Substitutions in a minibinder against a Prevotella DUF600 family protein

Target sequence: MTIDEIYEVIANGVVACLSTEVWDKAVLYVQGDNTYVETTGIYECKGKTFNLNTHNIDTEVSFALMELHEITTAENSNQWNRATFTIFHDGNFNMEFQWDQELADEINSLS

Starting binder sequence: MRYEFTFRGKRYVLEFDEEGNAILQELDDEGNVTRLLFVIVEDEEQREEILALVREVREGKGREKMENFLNHGVLR

Folding the sequences together gives this model.
């Protein structure tokens, strides 16, 4: 997949988790690497925050996140083990990547 | 096949996808999935290790190993 196709999969998957058509923004919190992905999320509606119900989140989203990780870290730069995906009702979205050194140290200590 | 268990007061459902990868869902008290964990499973040995860990947890064992698995997708 291209990076644009990956983001489209993620965006569609997040929107599919919304139980309402009235929402302002949704946020997916990601932790992982090439071997695992953890996701949780929230959405906001009229100033109130709710948990995303990921009951039927398509594994395609998790696979897309893993492919994104492989693509974005293979160029010997931009290492990350956390990401925050934000999408708004108008369809605009952004992705922020983060490096959590404490998480990395904990995983390495289990090796 | 679907494997249910509880760990540290939370309910979990384990399934394997068509490629044999592990999907864990953490459920709240109302049965909503609040957390999804997807783990690459490379072979049958790893699949059997995950299932053995679930059995250990059902017997009140394997606390540290299950915690590592749920937090980082690692079987240790």
């Amino acid at each position: 997949m291209t990076i644009d196709e990956i983001y489209e999969v993620i965006a569609n998957g997040v929107v599919a988790c919304l139980s309402t058509e009235v929402w302002d923004k949704a946020v997916l919190y990601v932790q992982g690497d090439n071997t695992y992905v953890e996701t949780t999320g929230i959405y906001e509606c009229k100033g109130k925050t709710f948990n995303l119900n990921t009951h039927n989140i398509d594994t395609e989203v998790s696979f897309a996140l893993m492919e994104l990780h492989e693509i974005t870290t293979a160029e010997n730069s931009n290492q990350w083990n956390r990401a925050t995906f934000t999408i708004f009702h108008d369809g605009n979205f952004n992705m922020e990547f983060q490096w959590d050194q404490e998480l990395a140290d904990e995983i390495n200590s289990l090796s | 096949m679907r494997y249910e268990f509880t760990f540290r007061g939370k309910r979990y459902v384990l399934e394997f996808d068509e490629e044999g990868n592990a999907i864990l869902q953490e459920l709240d008290d109302e049965g909503n999935v609040t957390r999804l964990l997807f783990v690459i499973v490379e072979d049958e040995e790893q699949r059997e290790e995950i299932l053995a860990l679930v059995r250990e947890v059902r017997e009140g064992k394997g606390r540290e190993k299950m915690e590592n698995f749920l937090n980082h997708g690692v079987l240790r």

The target was a DUF600 family protein from Prevotella, possibly a single domain of it, and the binder had 76 residues. The binder's fourth strand and the loop after it paired with the target's backbone at T35, V37 and T39, near a helical face bearing T59, S62, F63 and M66. To one side, the binder loop at positions 32 and 33 met target N53, T54 and H55. To the other, the binder's second helix and tail lay against the target helix containing E106, I107 and L110.

All structures and binding outcomes described here came from computation, and none was measured. Each trial was made from, and compared with, the best design so far, called the reference. Substitutions always refer to binder positions.

Trial 1. F38K was predicted to weaken binding severely. In the fourth strand, F38 had made a backbone hydrogen bond with target V37 while resting its ring on target T59, S62 and M66. The lysine variant could not be placed confidently on the target, so its contacts were unknown. Replacing a broad nonpolar ring with a flexible, charged chain probably removed an important anchor.

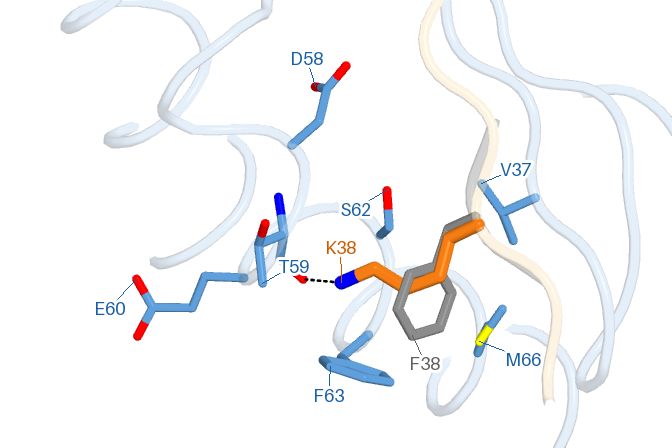
F38K is shown with target V37, T59, S62, F63 and M66, with the old side chain in gray, the new one in orange and target residues in blue. These views use one predicted model apiece and draw its polar contacts as dashes; the description keeps to bonds found in a majority of the models.

Trial 2. Q25F left computed binding about unchanged. From the third strand, glutamine had only grazed target H55, and phenylalanine did no more. Binder N32 and V33 lost their hydrogen bonds to target N53 at no evident cost. The larger ring apparently found little to cover, and the starting design remained the reference.

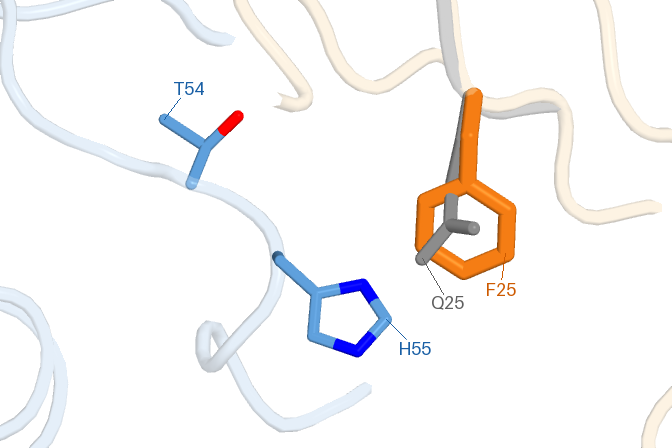
Q25F is shown with target T54 and H55.

Trial 3. H72Y was predicted to strengthen binding. In the second helix, histidine had hydrogen-bonded to target E106 and lain against E106, I107 and L110. Tyrosine gave up the hydrogen bond but kept the packing and extended it to target L103, while binder F38 lost contact with target T59. Wider coverage of this largely hydrophobic helix face seemed to be worth more than the polar contact. H72Y entered the reference.

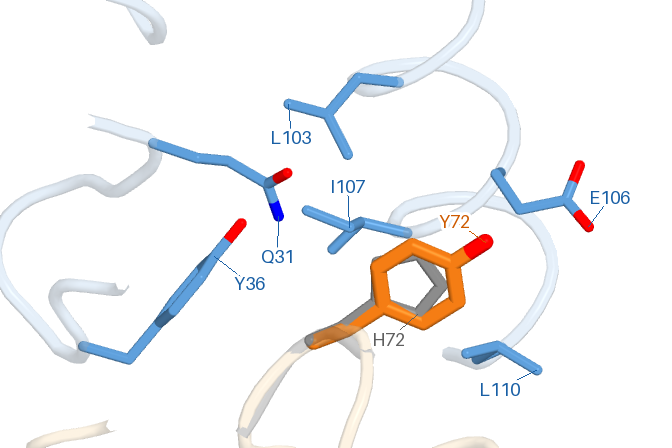
H72Y is shown with target L103, E106, I107 and L110.

Trial 4. R63L was predicted to be neutral. This position also lay in the binder's second helix, but neither arginine nor leucine made lasting contact with the target. With no partner in reach, exchanging a charge for a hydrophobic group presumably had little to act on. It was not retained.

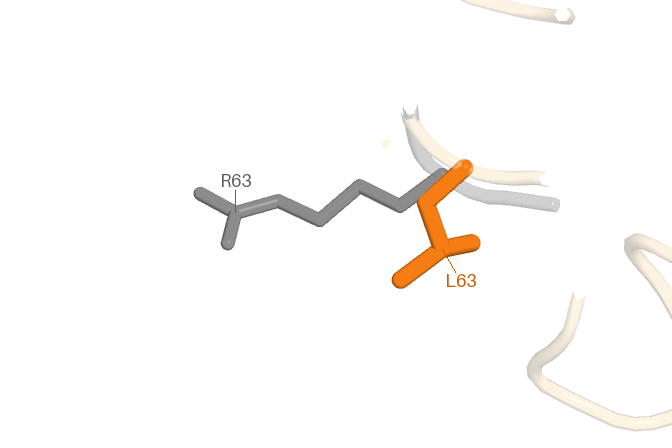
R63L is shown with no target residue near enough to be drawn.

Trial 5. With D17W, computed binding went down sharply. The aspartate in the second strand had just brushed target F63, whereas tryptophan settled against target T59. That new contact did not explain the decline. The bulky ring may have crowded the interface edge or disturbed the binder's own fold, and D17 stayed.

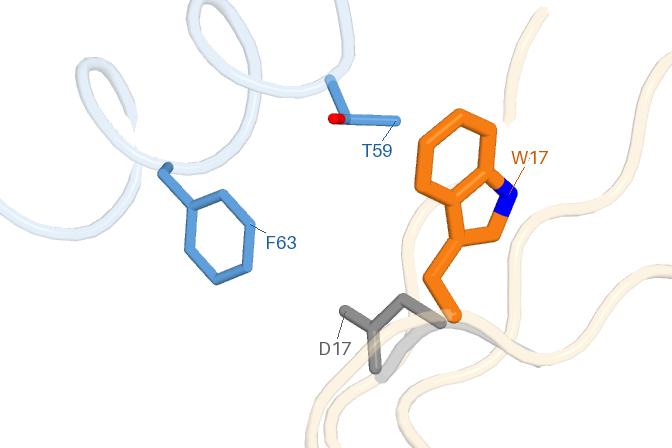
D17W is shown with target T59 and F63.

Trial 6. V33A scored above the reference. Alanine preserved this loop position's backbone hydrogen bonds to target T54 and its contacts with T54 and H55. The gains appeared nearby: binder Q25 formed hydrogen bonds to both the side chain and backbone of target T54, and the backbone of binder R35 bonded to T54 too. Trimming the branched valine plausibly let this part of the binder fit more closely. The reference now carried V33A+H72Y.

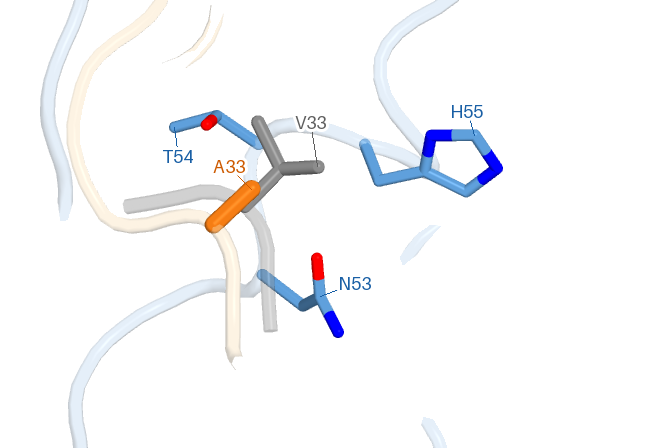
V33A is shown with target N53, T54 and H55.

Trial 7. L36K made little difference to computed binding. Leucine, in the fourth strand, had packed against target T54 and I57. Lysine kept the backbone pairing with target T39, touched T54 and T59, and hydrogen-bonded to T59 and the backbone of I57. Binder Q25, meanwhile, lost its bond to the target's T54 backbone. The polar gains may simply have balanced the losses, and the substitution was not kept.

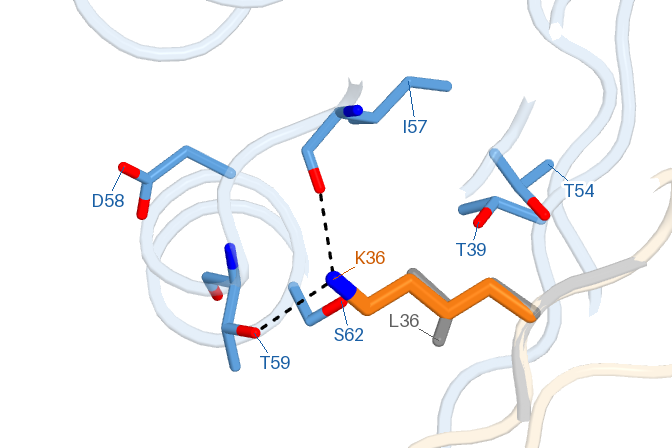
L36K is shown with target T39, T54, I57 and T59.

Trial 8. A33T was predicted to be strongly deleterious. Threonine still paired with the backbone of target T54 and added a backbone bond to target N53. However, the bonds from binder Q25 and R35 to target T54 that had arrived with alanine all disappeared, and Q25 bonded to target H55 instead. Like valine, threonine branches close to the backbone, which may have prevented the closer fit, and its hydroxyl may have added a further cost. A33 stayed.

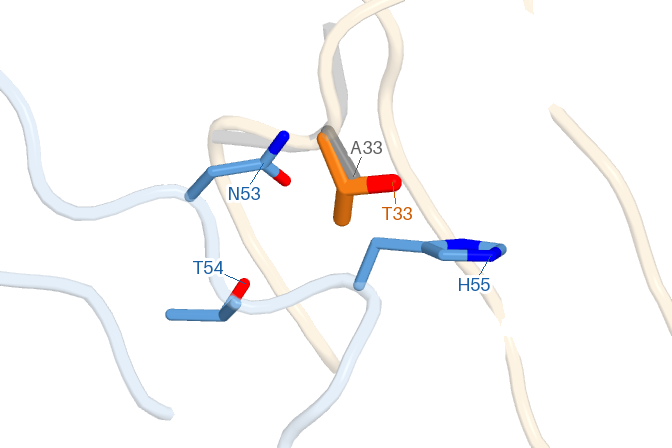
A33T is shown with target N53, T54 and H55.

Trial 9. Q25E scored level with the reference. Glutamine's hydrogen bonds to target T54 gave way to a glutamate that bonded to and lay against target H55, and binder L36 lost contact with target T54. One polar arrangement seemed to replace another of similar value, so the reference was unchanged.

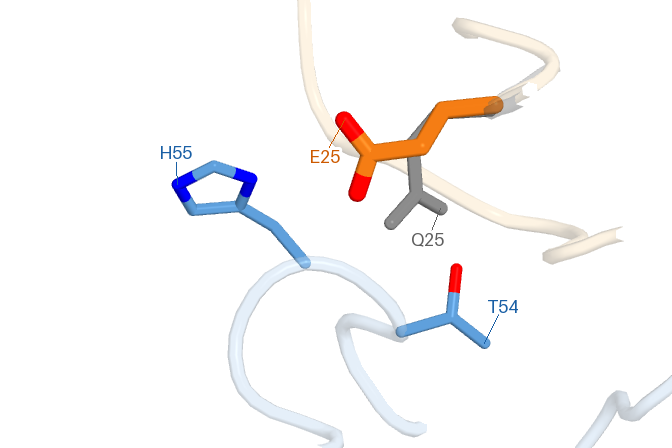
Q25E is shown with target T54 and H55.

Trial 10. For R35K, the predicted effect was neutral. Arginine, in the fourth strand, had lain across target E38 and T40 and formed a salt bridge with E38. Lysine kept that packing and the backbone bond to target T54, but not the salt bridge. The ion pair therefore looked dispensable, at least with another long, positive side chain in place. R35 was left as it was.

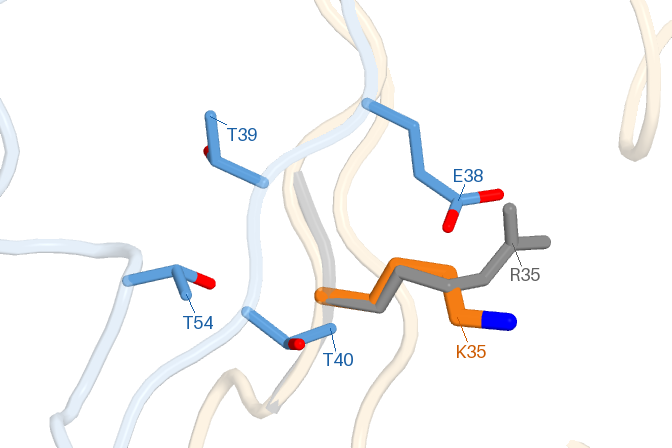
R35K is shown with target E38, T40 and T54.

Trial 11. N32I+R35H+N71D+R76Y scored far below the reference. Binder I32 packed against target N53, which asparagine had hardly reached. H35 replaced the salt bridge to target E38 with a hydrogen bond, and D71 kept the backbone bond to target Q31. Y76 still touched target L110 and S111 but lacked arginine's bond to the L110 backbone. Binder Q25 also shifted from the backbone of target T54 to that of H55. Together the substitutions removed three positive or neutral polar groups from the interface and added a negative charge, but none could be singled out as the cause, and none was kept.

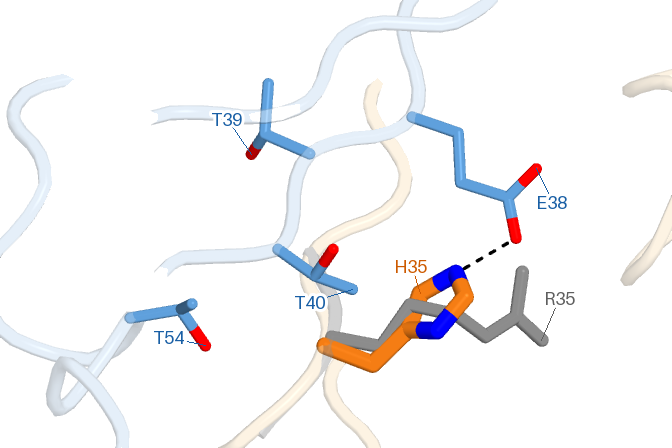
R35H, one of this trial's substitutions, is shown with target E38, T40 and T54.

Trial 12. R35I was predicted to weaken binding. Isoleucine still covered target E38 and T40 but lost both the salt bridge and the backbone bond to target T54. Binder Q25 and L36 also let go of T54, while binder N32 and A33 gained bonds to target N53. Since lysine had managed without the salt bridge, the likelier causes were the loosened hold on T54 or the absence of any positive charge near E38. The reference kept arginine.

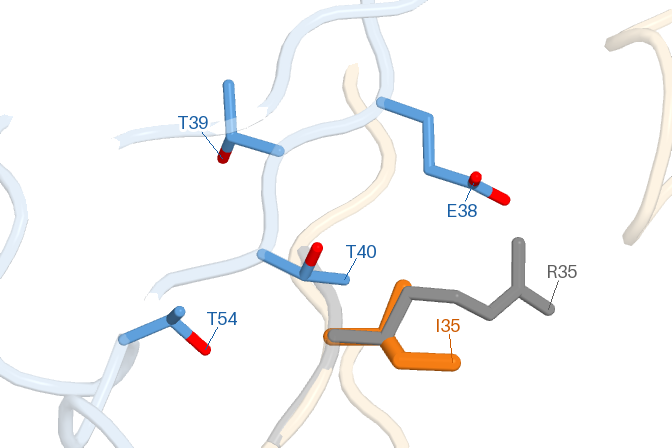
R35I is shown with target E38, T40 and T54.

Trial 13. Computed binding held steady with F38Y. Both rings lay on target T59, S62, F63 and M66, and the backbone pairing with target V37 persisted. Set beside F38K, this suggested that the aromatic ring mattered, while an added hydroxyl was tolerated without benefit. F38 remained.

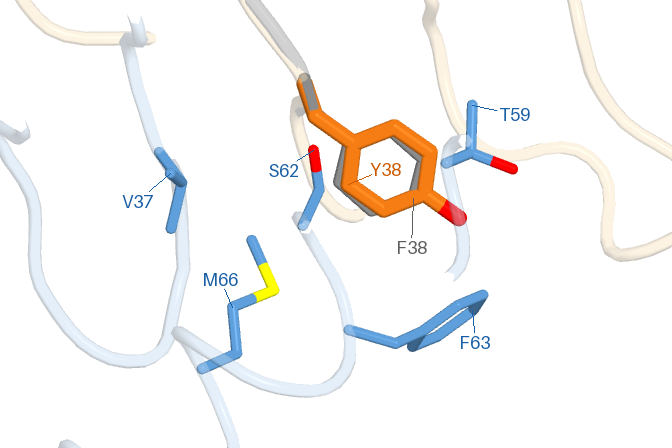
F38Y is shown with target V37, T59, S62, F63 and M66.

Trial 14. With Q25E+N32M+L36K+F69L, computed binding went up. Binder E25 again traded target T54 for H55, and M32 spread over target N51 and N53. K36 kept its pairing with target T39 and hydrogen-bonded to the backbone of target T54, H55 and I57, an arrangement suited to an amine facing carbonyl oxygens. Position 69, in the second helix, had no persistent target contact before or after. Binder T34 and L37 gained contacts with target N51 and Y36, respectively. Q25E and L36K had each been neutral alone, so the gain could have come from their cooperation, from the other substitutions, or from both. All four entered the reference.

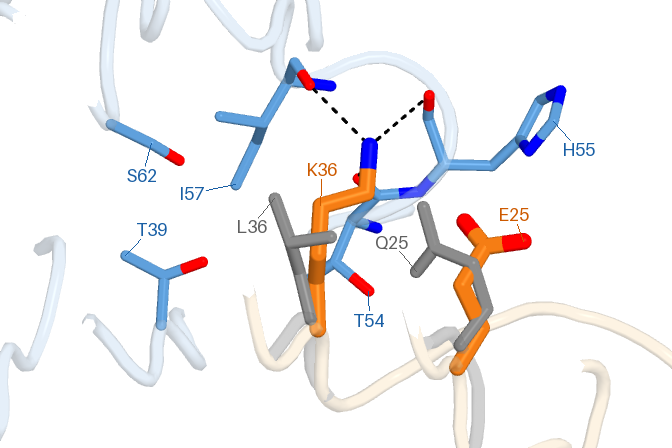
L36K and Q25E are shown with target T39, T54, H55 and I57.

Trial 15. R76S had no clear effect on predicted binding. The binder's terminal arginine had rested on target L110 and bonded to its backbone, whereas serine scarcely reached it. Those contacts evidently contributed little, perhaps because a chain end is mobile and exposed. The substitution was not adopted.

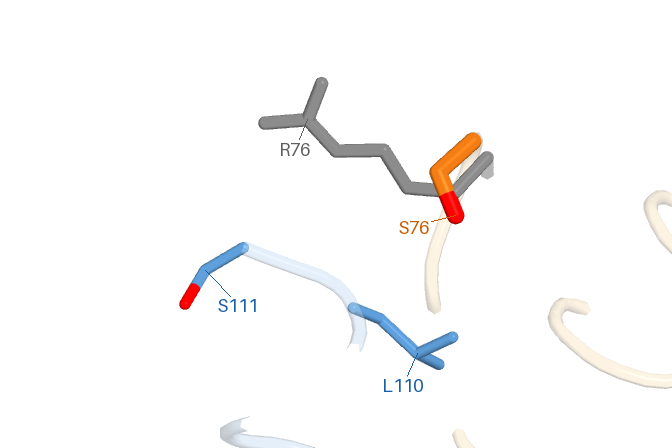
R76S is shown with target L110 and S111.

Trial 16. I23P was predicted to weaken binding greatly. Isoleucine had reached from the third strand to target T59, and proline lost that contact. Binder K36 also stopped packing against target H55, though binder I40 gained contact with target F63. Proline lacks a backbone NH and fits poorly within a sheet, so distortion of the binder may have mattered more than the missing contact. I23 stayed.

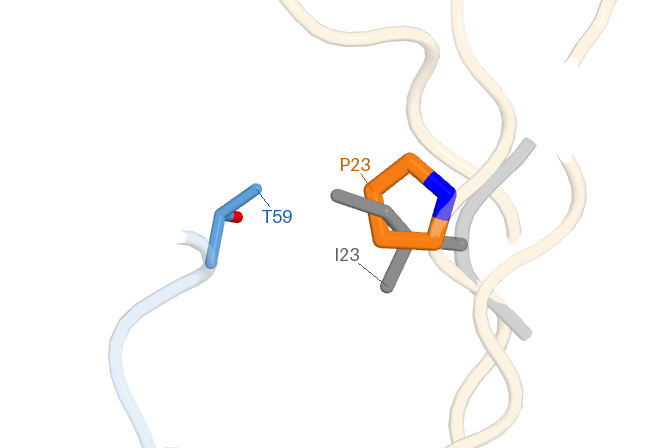
I23P is shown with target T59.

Trial 17. M32Q+A33D+T34Q+I40T was predicted to be highly deleterious. Binder Q32 and Q34 exchanged packing for hydrogen bonds to target N53 and N51, respectively. D33 bonded to target H55 but lost the backbone bonds to T54, and binder K36 lost its hold on H55. T40 stayed against target T35 and M66 and added a bond to the T35 backbone. The new polar contacts apparently failed to repay the lost packing and backbone bonds, although the individual effects could not be separated. The set was discarded.

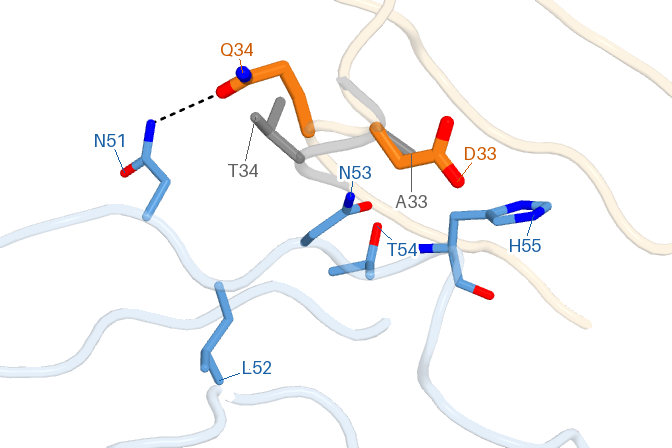
A33D and T34Q are shown with target N51, N53, T54 and H55.

Trial 18. E25Q+A33V+K36L+Y72L scored below the reference. The first three substitutions restored starting residues. Binder Q25 only skimmed target H55, and L36 kept just its backbone pairing with target T39. V33 retained its bonds to target T54, but binder R35 lost its own, echoing the earlier contrast between valine and alanine. L72 no longer reached target L103 or L110, although it gained a backbone bond to target Y36 and binder V74 picked up target I107. Several of these changes could have contributed, and the reference stood.

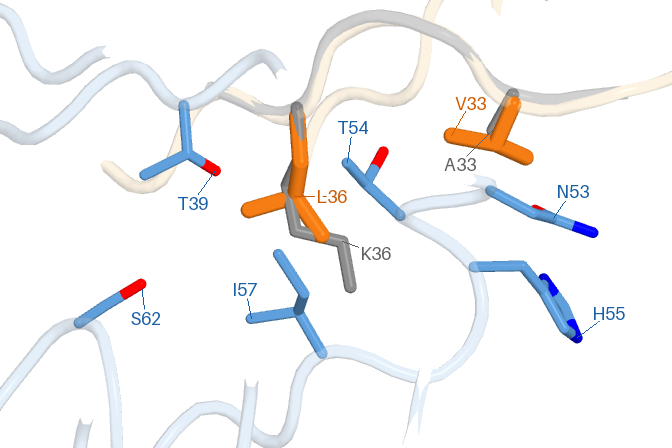
K36L and A33V are shown with target T39, T54, H55 and I57.

The best design was the reference set in trial 14, carrying Q25E+N32M+V33A+L36K+F69L+H72Y. It was predicted to bind far more strongly than the starting design, with a confidently modelled interface.

Final binder sequence: MRYEFTFRGKRYVLEFDEEGNAILEELDDEGMATRKLFVIVEDEEQREEILALVREVREGKGREKMENLLNYGVLR

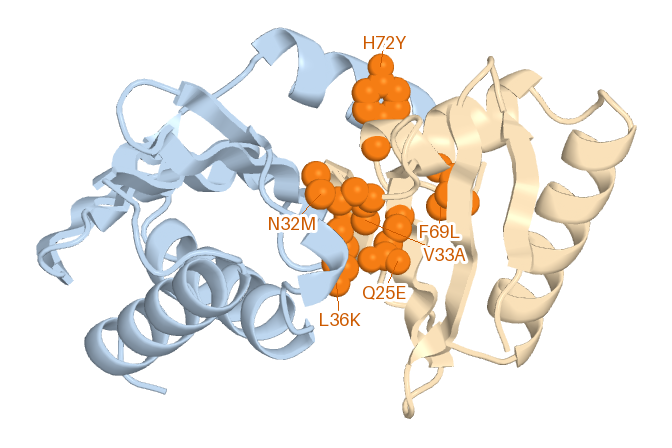
The whole final complex is shown with the target in pale blue, the binder in pale orange and the side chains that differ from the start as orange spheres.

For this target, the predictions favored a binder strand paired with target T35, V37 and T39, with aromatic side chains at two binder positions. Position 38 suited phenylalanine or tyrosine over target T59, S62, F63 and M66, and position 72 suited tyrosine along target L103, E106, I107 and L110. Around target T54 and H55, they favored a small alanine at binder position 33, with arginine or lysine at 35 beside target E38. Binder E25, M32, K36 and L69 were favored as a group, with the first three contacting the target between N51 and I57. Binder positions 63 and 76 were indifferent to the single substitutions tried there. The predictions argued against lysine at binder position 38, tryptophan at 17, proline at 23, isoleucine at 35 and branched side chains at 33, and they did not reward new hydrogen bonds that came at the expense of packing and backbone pairing.